# Antibody Fv variants against the redox-active protein YtxJ

The target is the bacillithiol system redox-active protein YtxJ, from Bacillales: MKGYEEVTSVNQWKDILEESKKQQVLLLKHSTTCPVSAHAYREFTSFDSPIKTYLVKVIESRAVSNEIGNDLAIRHESPQVFLITNGNAIWSASHWKITKKEMEKAVESI

The starting antibody Fv is: VH: QVQLVQSGAEVKKPGASVKVSCKGSGYTFIDYAHHWVRQAPGQRLEWIGEIILFDGFIKYNQKFKGRVTLTVDISASTAYMELSSLRSEDTAVYYCARMEAYSDEVPGMDIWGQGTLVTVSS VL: DVVMTQSPLSLPVTPGEPASISCRSSQSLQPSVGQDKLNWYLQKPGQSPQLLIYGASNRFSGVPDRFSGSGSGTDFTLKISRVEAEDVGVYYCMQNGYSPPTFGQGTKVEIK

Computed backbone of the complex, before any changes:
């Protein structure tokens, strides 16, 4: 139905980083109260992803959102989506640039 | 008119704290991230931290972690920066600046306060 | 931290002549989607910084068209086609794609 697993703990995030060493993963940082993030969420859930797909709620799971930013060393934005391989964000997009088409392109280039 | 107005110059002794205010006007305060940047005499600009109101995000430059606190008073459209345990090397002009939180087109600090000189001397 | 390196650090110019300032980053500022996360600021004597260029090449509102930005990835340039007396000050490049955001050393432009 949703096509993603919600990340609510730092331990889950660390497991995802380890998983990214074996296969690519997609992760959305989402704000449940923001219209821009609501648009990104619709684009994200409309994308039939061929890879493991995750979502973190940036307000409700602040500690997780902060740890993601620290581990990836990318400036925080919300909404923000990452394609993660081998512990690194190899592709990212923010705000209105988070579209099904852009995510398809990023994943397809594998 | 869009502007950021900062509190006046401060003279402090080592070990004290300083709190600089930055009042925004002419814009919707919560739509912007507010950044703090300092410039010691003859030195480059140095980023201190940012606060984004609508998602509650705060980030500090690691250099200042533990000594700096960023807060806002939304009803007063005012951001604050407090720096504790002051040292002589903290003598600088402190600036606040805004950056539109939702814009993909202008990812820059477009309006700056006039600066607040903080002098730390015994 | 991403290191931003400007050259020259001092640039004396004659009014009416062109000026060019280089900025290099220790990491690529090219995002996956969108424009490079590189801004240029001018700090005139006794003033706060003002935004000139964002996204490497876009002039901010009210900035004269004698200012232009170019470059991508790790190498960026600010050009002033004809320097005017009001253009004196210190020019900074700044990246805001990586945390923390970082500034170059500054390039002091002055009339000789």
């Amino acid at each position: 139905m949703k096509g993603y697993e919600e990340v609510t703990s730092v331990n889950q995030w660390k497991d995802i980083l380890e998983e990214s060493k074996k296969q690519q993963v997609l992760l959305l940082k989402h704000s449940t109260t923001c219209p821009v993030s609501a648009h990104a969420y619709r684009e994200f859930t409309s994308f039939d992803s061929p890879i493991k797909t995750y979502l973190v709620k940036v307000i409700e799971s602040r500690a997780v959102s902060n740890e993601i930013g620290n581990d990836l060393a990318i400036r925080h934005e919300s909404p923000q989506v990452f394609l993660i391989t081998n512990g690194n964000a190899i592709w990212s997009a923010s705000h209105w640039k988070i579209t099904k088409k852009e995510m398809e392109k990023a994943v397809e280039s594998i | 008119q869009v502007q950021l107005v900062q509190s006046g110059a401060e003279v402090k002794k080592p070990g004290a704290s300083v709190k600089v205010s930055c009042k925004g006007s002419g814009y919707t305060f919560i739509d912007y991230a507010h950044h703090w940047v300092r410039q010691a005499p003859g030195q480059r600009l140095e980023w201190i931290g940012e606060i984004i109101l609508f998602d509650g995000f705060i980030k500090y430059n690691q250099k200042f972690k533990g000594r700096v606190t960023l807060t806002v008073d939304i009803s007063a459209s005012t951001a604050y920066m407090e720096l504790s345990s002051l040292r002589s090397e903290d003598t600088a002009v402190y600036y606040c600046a805004r950056m539109e939180a939702y814009s993909d087109e202008v990812p820059g600090m477009d309006i700056w306060g006039q600066g607040t000189l903080v002098t730390v001397s015994s | 931290d991403v290191v931003m390196t400007q050259s020259p650090l001092s640039l004396p110019v004659t009014p009416g002549e062109p000026a060019s300032i280089s900025c290099r980053s220790s990491q690529s500022l090219q995002p996956s989607v969108g424009q490079d996360k590189l801004n240029w600021y001018l700090q005139k004597p006794g003033q706060s910084p003002q935004l000139l260029i964002y996204g490497a090449s876009n002039r901010f509102s009210g900035v004269p068209d004698r200012f232009s930005g170019s470059g991508s990835g790790t190498d960026f340039t600010l050009k002033i086609s004809r320097v005017e007396a009001e253009d004196v000050g210190v020019y900074y490049c700044m990246q805001n794609g990586y945390s923390p955001p970082t500034f170059g050393q500054g390039t002091k432009v002055e009339i000789k």

Numbering runs sequentially along each chain, without an antibody scheme. All structures and binding outcomes here are computed predictions, and none has been measured.

The site centres on a target loop carrying R75 and H76 and a target strand running from A89 to S94. At the start, heavy E50 forms a salt bridge with target R75, and heavy D55 forms another with target R62 on a helix. Heavy F57 rests against target H76, and heavy K59 hydrogen-bonds to target N70. CDR-L1 meets the strand, while CDR-H3 reaches target C34, V36 and the loop from H95 to K97.

Each step modifies the current lead, initially the starting design. Replacements carry forward only when the variant becomes the lead.

## Step 1: heavy D55Y, A101T and Y102A, light V33W

With heavy D55Y, A101T and Y102A plus light V33W, predicted affinity falls sharply. In the lead, heavy D55 bonds to target R62 and H76, heavy Y102 covers target C34 and V36, and light V33 nestles among target W91, A93, K97 and E102. Heavy A101 only grazes target H95. The variant has no reliable pose, so lost charge, lost packing and crowding by tryptophan all remain possible causes.

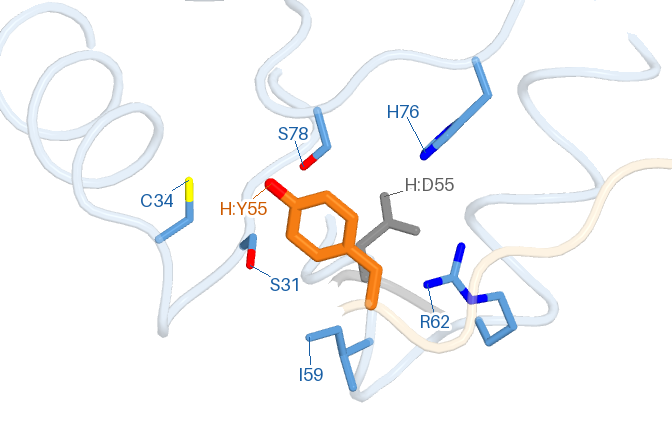
Heavy D55Y near target I59, R62 and H76, with the old side chain gray, the new one orange and target residues blue. These views use one predicted model apiece and draw its polar contacts as dashes; the text counts only contacts that most of the models share.

## Step 2: heavy D55W, light G34W

Combining heavy D55W with light G34W gives a much poorer predicted binder, which the model cannot place with confidence. Tryptophan cannot reproduce the aspartate's salt bridge to target R62. Light G34, at the fringe of target K97, also trades a flexible backbone for a bulky ring, so either replacement could be responsible.

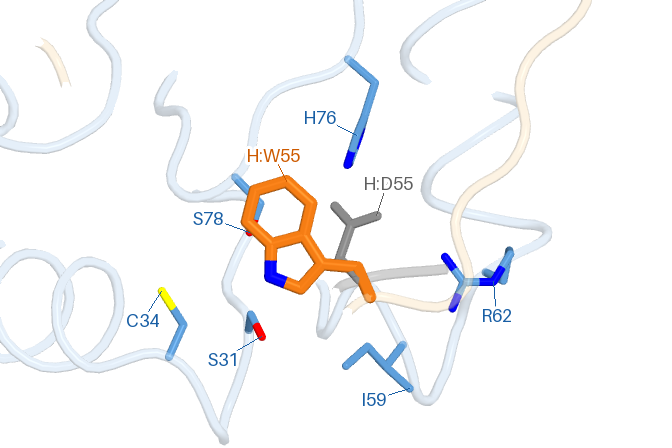
Heavy D55W beside target I59, R62, H76 and S78.

## Step 3: heavy D104G, light G97L

The variant with heavy D104G and light G97L is far less likely to bind, by the model. Heavy D104 in CDR-H3 hydrogen-bonds to target H95 and the backbone of W96, using a side chain that glycine lacks. Light G97 in CDR-L3 pairs backbone to backbone with target R75. Without a dependable pose, the two effects cannot be separated.

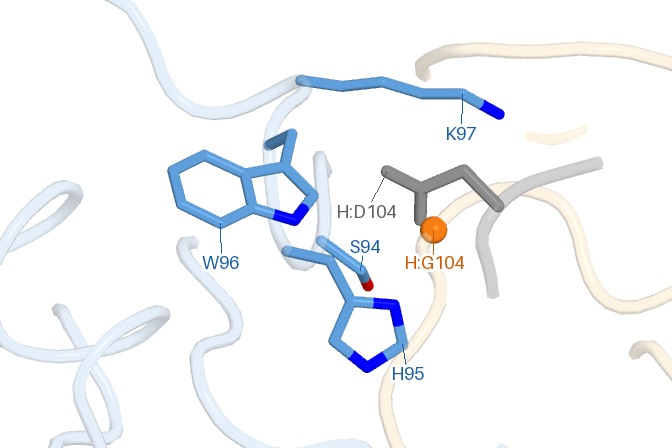
Heavy D104G with target H95, W96 and K97.

## Step 4: light S99W

Light S99W is predicted to be harmful. This CDR-L3 serine lies just within reach of target A73 and R75, and the tryptophan variant has no settled pose. There may be too little room for a large side chain beside that loop.

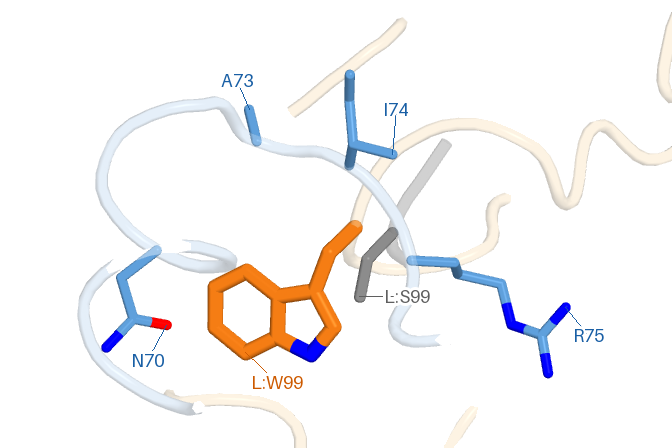
Light S99W next to target A73, I74 and R75.

## Step 5: light S32R

With light S32R, predicted affinity rises greatly, and the variant becomes the current lead. The serine sits against target W91 and S92 and hydrogen-bonds to the S92 backbone. Arginine reaches farther along the strand, bonding to the backbone of target A89 and lying against I90, while its own backbone bonds to S92.

Its neighbours adjust too. Light P31 and G34 gain backbone hydrogen bonds to target S92, and light Q35 meets target K97. Heavy F54 leaves target C34, and light V33 leaves target W91 and A93. Fuller hydrogen bonding along the strand plausibly outweighs that lost packing.

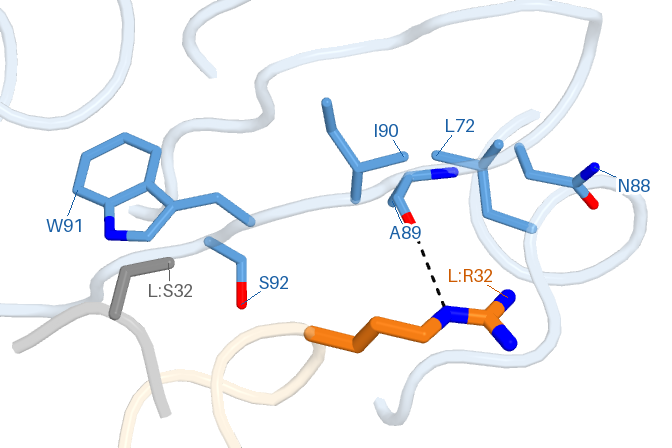
Light S32R along target A89, I90, W91 and S92.

## Step 6: heavy F57V, light R32S

Heavy F57V together with light R32S makes a far poorer predicted binder, with no trustworthy pose. Returning to serine undoes the previous step and removes the reach to target A89 and I90. Valine also offers target H76 less surface than the phenylalanine ring does, which may add to the loss.

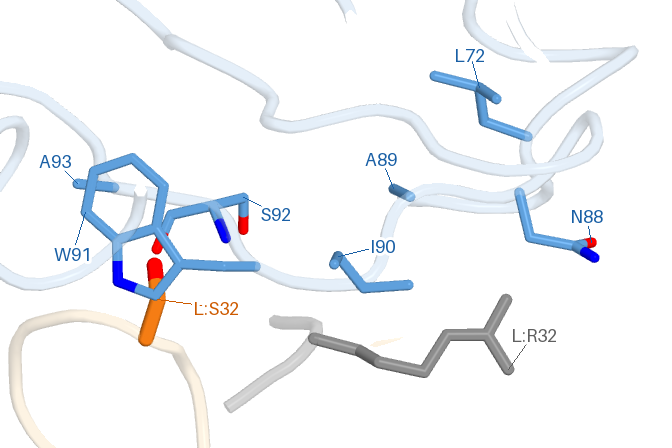
Light R32S with target A89, I90, W91 and S92.

## Step 7: light S99K

Predicted affinity falls steeply with light S99K. In the current lead, the serine shares a backbone hydrogen bond with target A73, while the lysine variant cannot be placed reliably. Lysine and tryptophan differ chemically but are both much larger than serine, suggesting that this close approach needs a small residue.

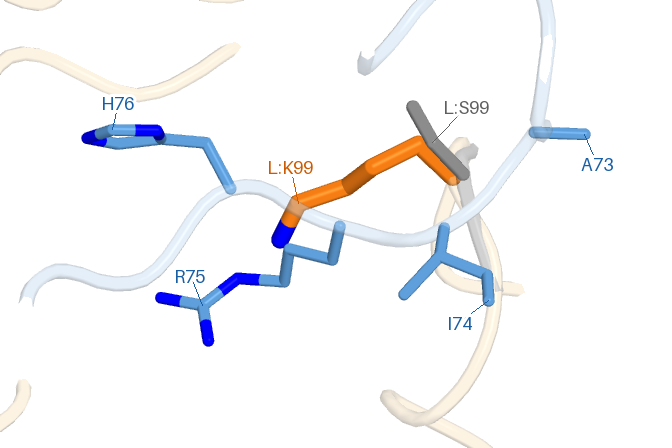
Light S99K beside target A73, I74, R75 and H76.

## Step 8: light V33P

Light V33P is predicted to be very harmful. The valine only brushes target S92 in this lead. Proline gains contact with target W91, and heavy F54 returns to target C34, but light R32 and G34 both lose their backbone hydrogen bonds to target S92. The rigid proline probably bends CDR-L1 out of register with the strand.

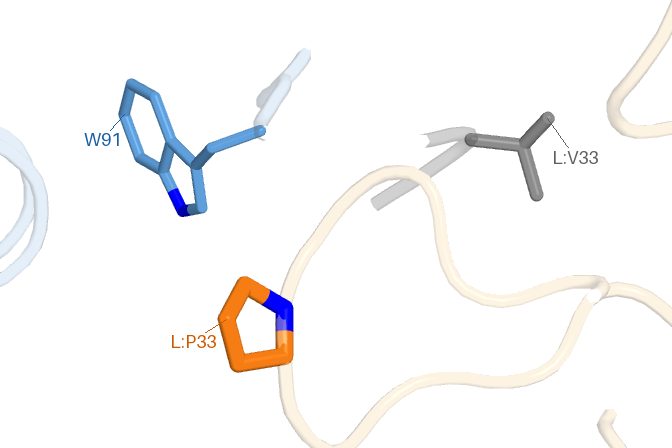
Light V33P and target W91.

## Step 9: heavy D55L

Heavy D55L alone leaves the Fv much less likely to bind, by the model. Leucine is close to aspartate in size, but its side chain can neither pair with the charge of target R62 nor hydrogen-bond to target H76. No convincing pose emerges. This isolates the importance of heavy D55, and its loss may also help explain steps 1 and 2.

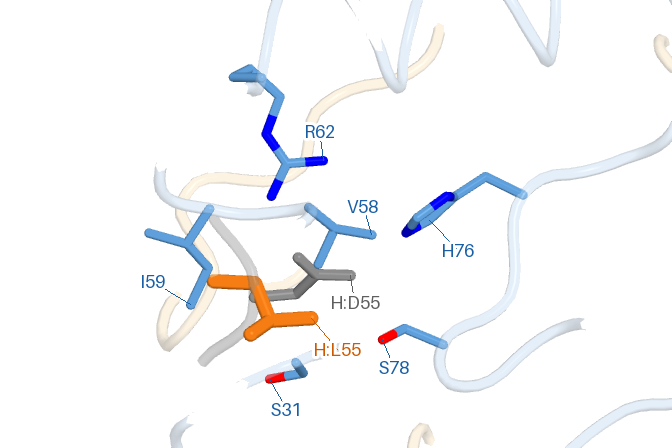
Heavy D55L among target V58, I59, R62 and H76.

## Step 10: heavy G56Q, F57S and Y102N, light G97S

The combination of heavy G56Q, F57S and Y102N with light G97S is a much poorer predicted binder. Small polar groups replace the rings of heavy F57, on target H76, and heavy Y102, on target C34. The glycines near target R62 and R75 also acquire side chains. Lost aromatic packing is a reasonable suspect, but the pose is too uncertain to tell.

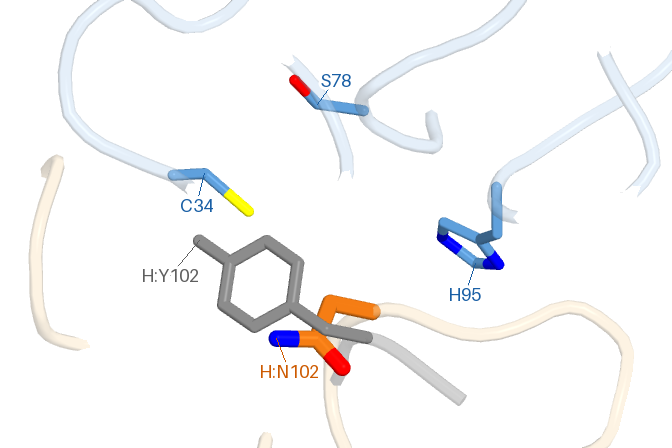
Heavy Y102N near target C34, S78 and H95.

## Step 11: heavy D104G, light P31I, Q35D and G97L

With heavy D104G and light P31I, Q35D and G97L, predicted affinity rises, and all four join light R32 in the current lead. Light I31 keeps the backbone bond to target S92 and adds packing against I90 and W91. Light L97 likewise keeps its backbone bond to target R75 while contacting I74. Elsewhere, light Y98 meets target I74, light N96 meets target R75, and heavy Y102 regains target V36.

In exchange, heavy G104 gives up the hydrogen bonds to target H95 and W96, light D35 loses touch with target K97, and light R32 and G34 lose their backbone bonds to target S92. The added hydrophobic contact may more than cover these costs, though no single replacement can take the credit. Heavy D104G and light G97L are the same pair that fares so badly in step 3, so their effect appears to depend on the surrounding sequence, here a changed CDR-L1.

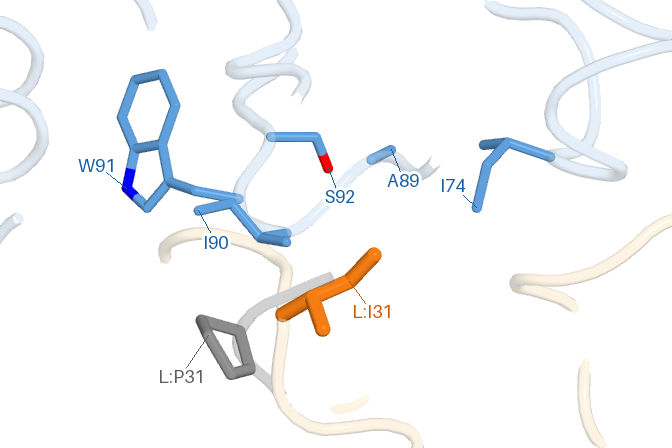
Light P31I with target I74, I90, W91 and S92.

## Step 12: heavy S103K

Heavy S103K is predicted to be harmless but brings no clear gain, so the lead keeps serine. Both side chains only skim target H95 and W96, which fits a position with little role in the interface.

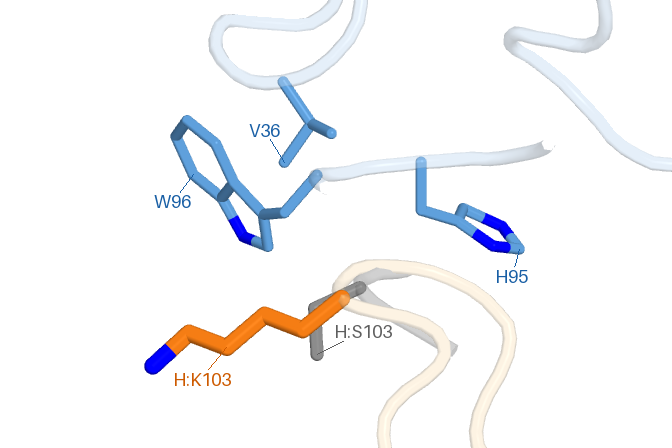
Heavy S103K near target V36, H95 and W96.

## Step 13: heavy Y102M, light R32T

Heavy Y102M with light R32T gives a better predicted binder, which becomes the current lead. The tyrosine lies against target C34 and V36, whereas methionine makes only glancing contact with those residues and H95. Light R32 has by now only a marginal contact with target S92, as does the threonine, and light N96 loses its packing on target R75. These contacts do not explain the gain.

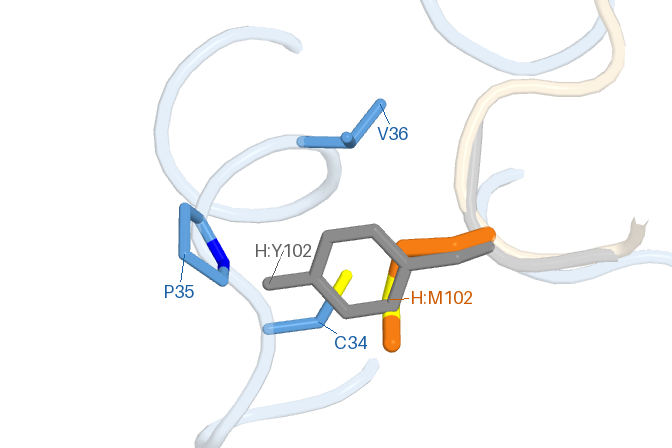
Heavy Y102M beside target C34, P35 and V36.

## Step 14: heavy F57L and M102Y

Predicted affinity is about unchanged with heavy F57L and M102Y, and neither is kept. Leucine rests on target H76 as phenylalanine does, so an aromatic ring may be unnecessary there. The restored tyrosine covers target C34, P35 and V36 without a net benefit, although the two replacements could offset each other.

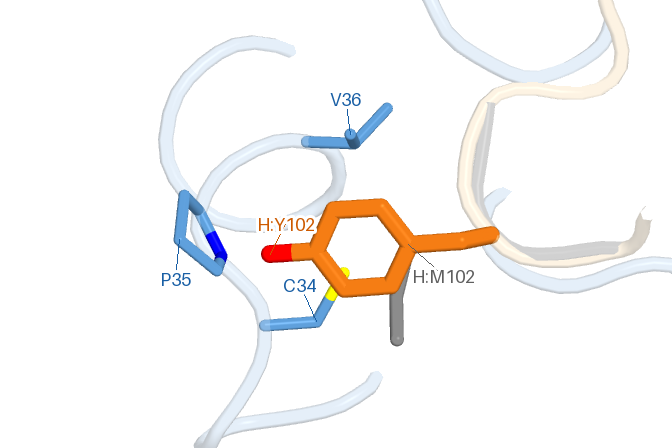
Heavy M102Y with target C34, P35 and V36.

## Step 15: heavy D55N, light K37S

Carrying heavy D55N and light K37S, the Fv is less likely to bind, by the model. Asparagine retains the backbone bond to target R62 and touches I59, but loses the salt bridge and the contacts with H76. Serine removes the salt bridge that light K37 makes with target E77 in the lead. New hydrogen bonds and packing between light N96 and target R75 apparently cannot make up for the missing charge pairs.

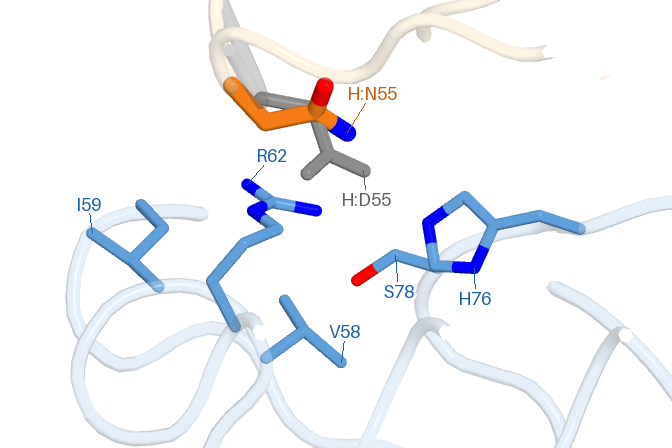
Heavy D55N among target I59, R62, H76 and S78.

## Step 16: heavy G104A, light V33A, K37Q and Y98D

Together, heavy G104A and light V33A, K37Q and Y98D are predicted to be severely harmful. In the lead, light V33 again sits among target W91, A93, K97 and E102, light K37 pairs with target E77, and light Y98 leans on target I74. Heavy G104 hardly reaches target H95. The replacements shrink a packing group, remove a charge and put an acid by a hydrophobic residue. Any of these could matter, and there is no reliable pose to decide among them.

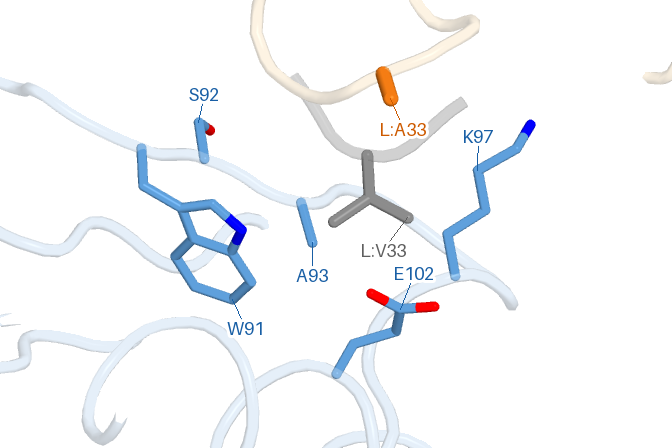
Light V33A with target W91, A93, K97 and E102.

## The resulting design

The best design is the lead from step 13, a far better predicted binder than the start, with a confidently modelled interface. It carries heavy Y102M and D104G and light P31I, S32T, Q35D and G97L.

Its sequence is: VH: QVQLVQSGAEVKKPGASVKVSCKGSGYTFIDYAHHWVRQAPGQRLEWIGEIILFDGFIKYNQKFKGRVTLTVDISASTAYMELSSLRSEDTAVYYCARMEAMSGEVPGMDIWGQGTLVTVSS VL: DVVMTQSPLSLPVTPGEPASISCRSSQSLQITVGDDKLNWYLQKPGQSPQLLIYGASNRFSGVPDRFSGSGSGTDFTLKISRVEAEDVGVYYCMQNLYSPPTFGQGTKVEIK

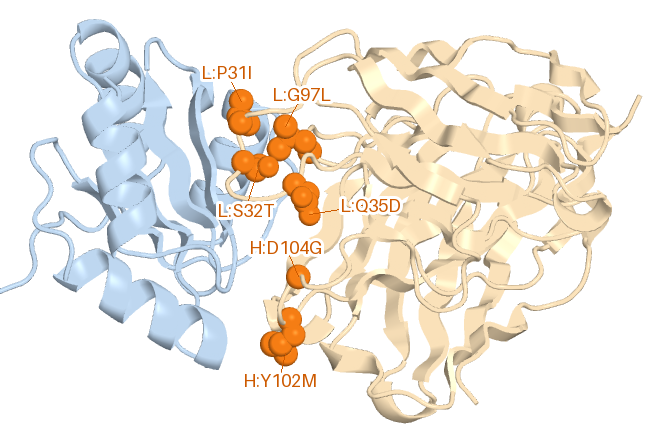
The whole final complex, with the target pale blue, the binder pale orange and side chains that differ from the start as orange spheres.

## What YtxJ wants from a binder

The predictions favor complementary charges: heavy D55 against target R62, heavy E50 against target R75, and light K37 against target E77. Support is strongest for heavy D55, since light K37 changes only alongside other residues and heavy E50 is never varied.

They also favor backbone pairing flanked by hydrophobic side chains. Light I31 and V33 bond to target S92 while covering I90 and W91. Light L97 and S99 bond to target R75 and A73, with light L97 and Y98 covering target I74. Heavy position 57 appears suited to phenylalanine or leucine against target H76.

Heavy 103 tolerates lysine, while the preferred residues at light 32 and heavy 104 seem to depend on their neighbours. By the model, the things to avoid are removing the acid at heavy 55, placing proline at light 33, and putting a large side chain at light 99.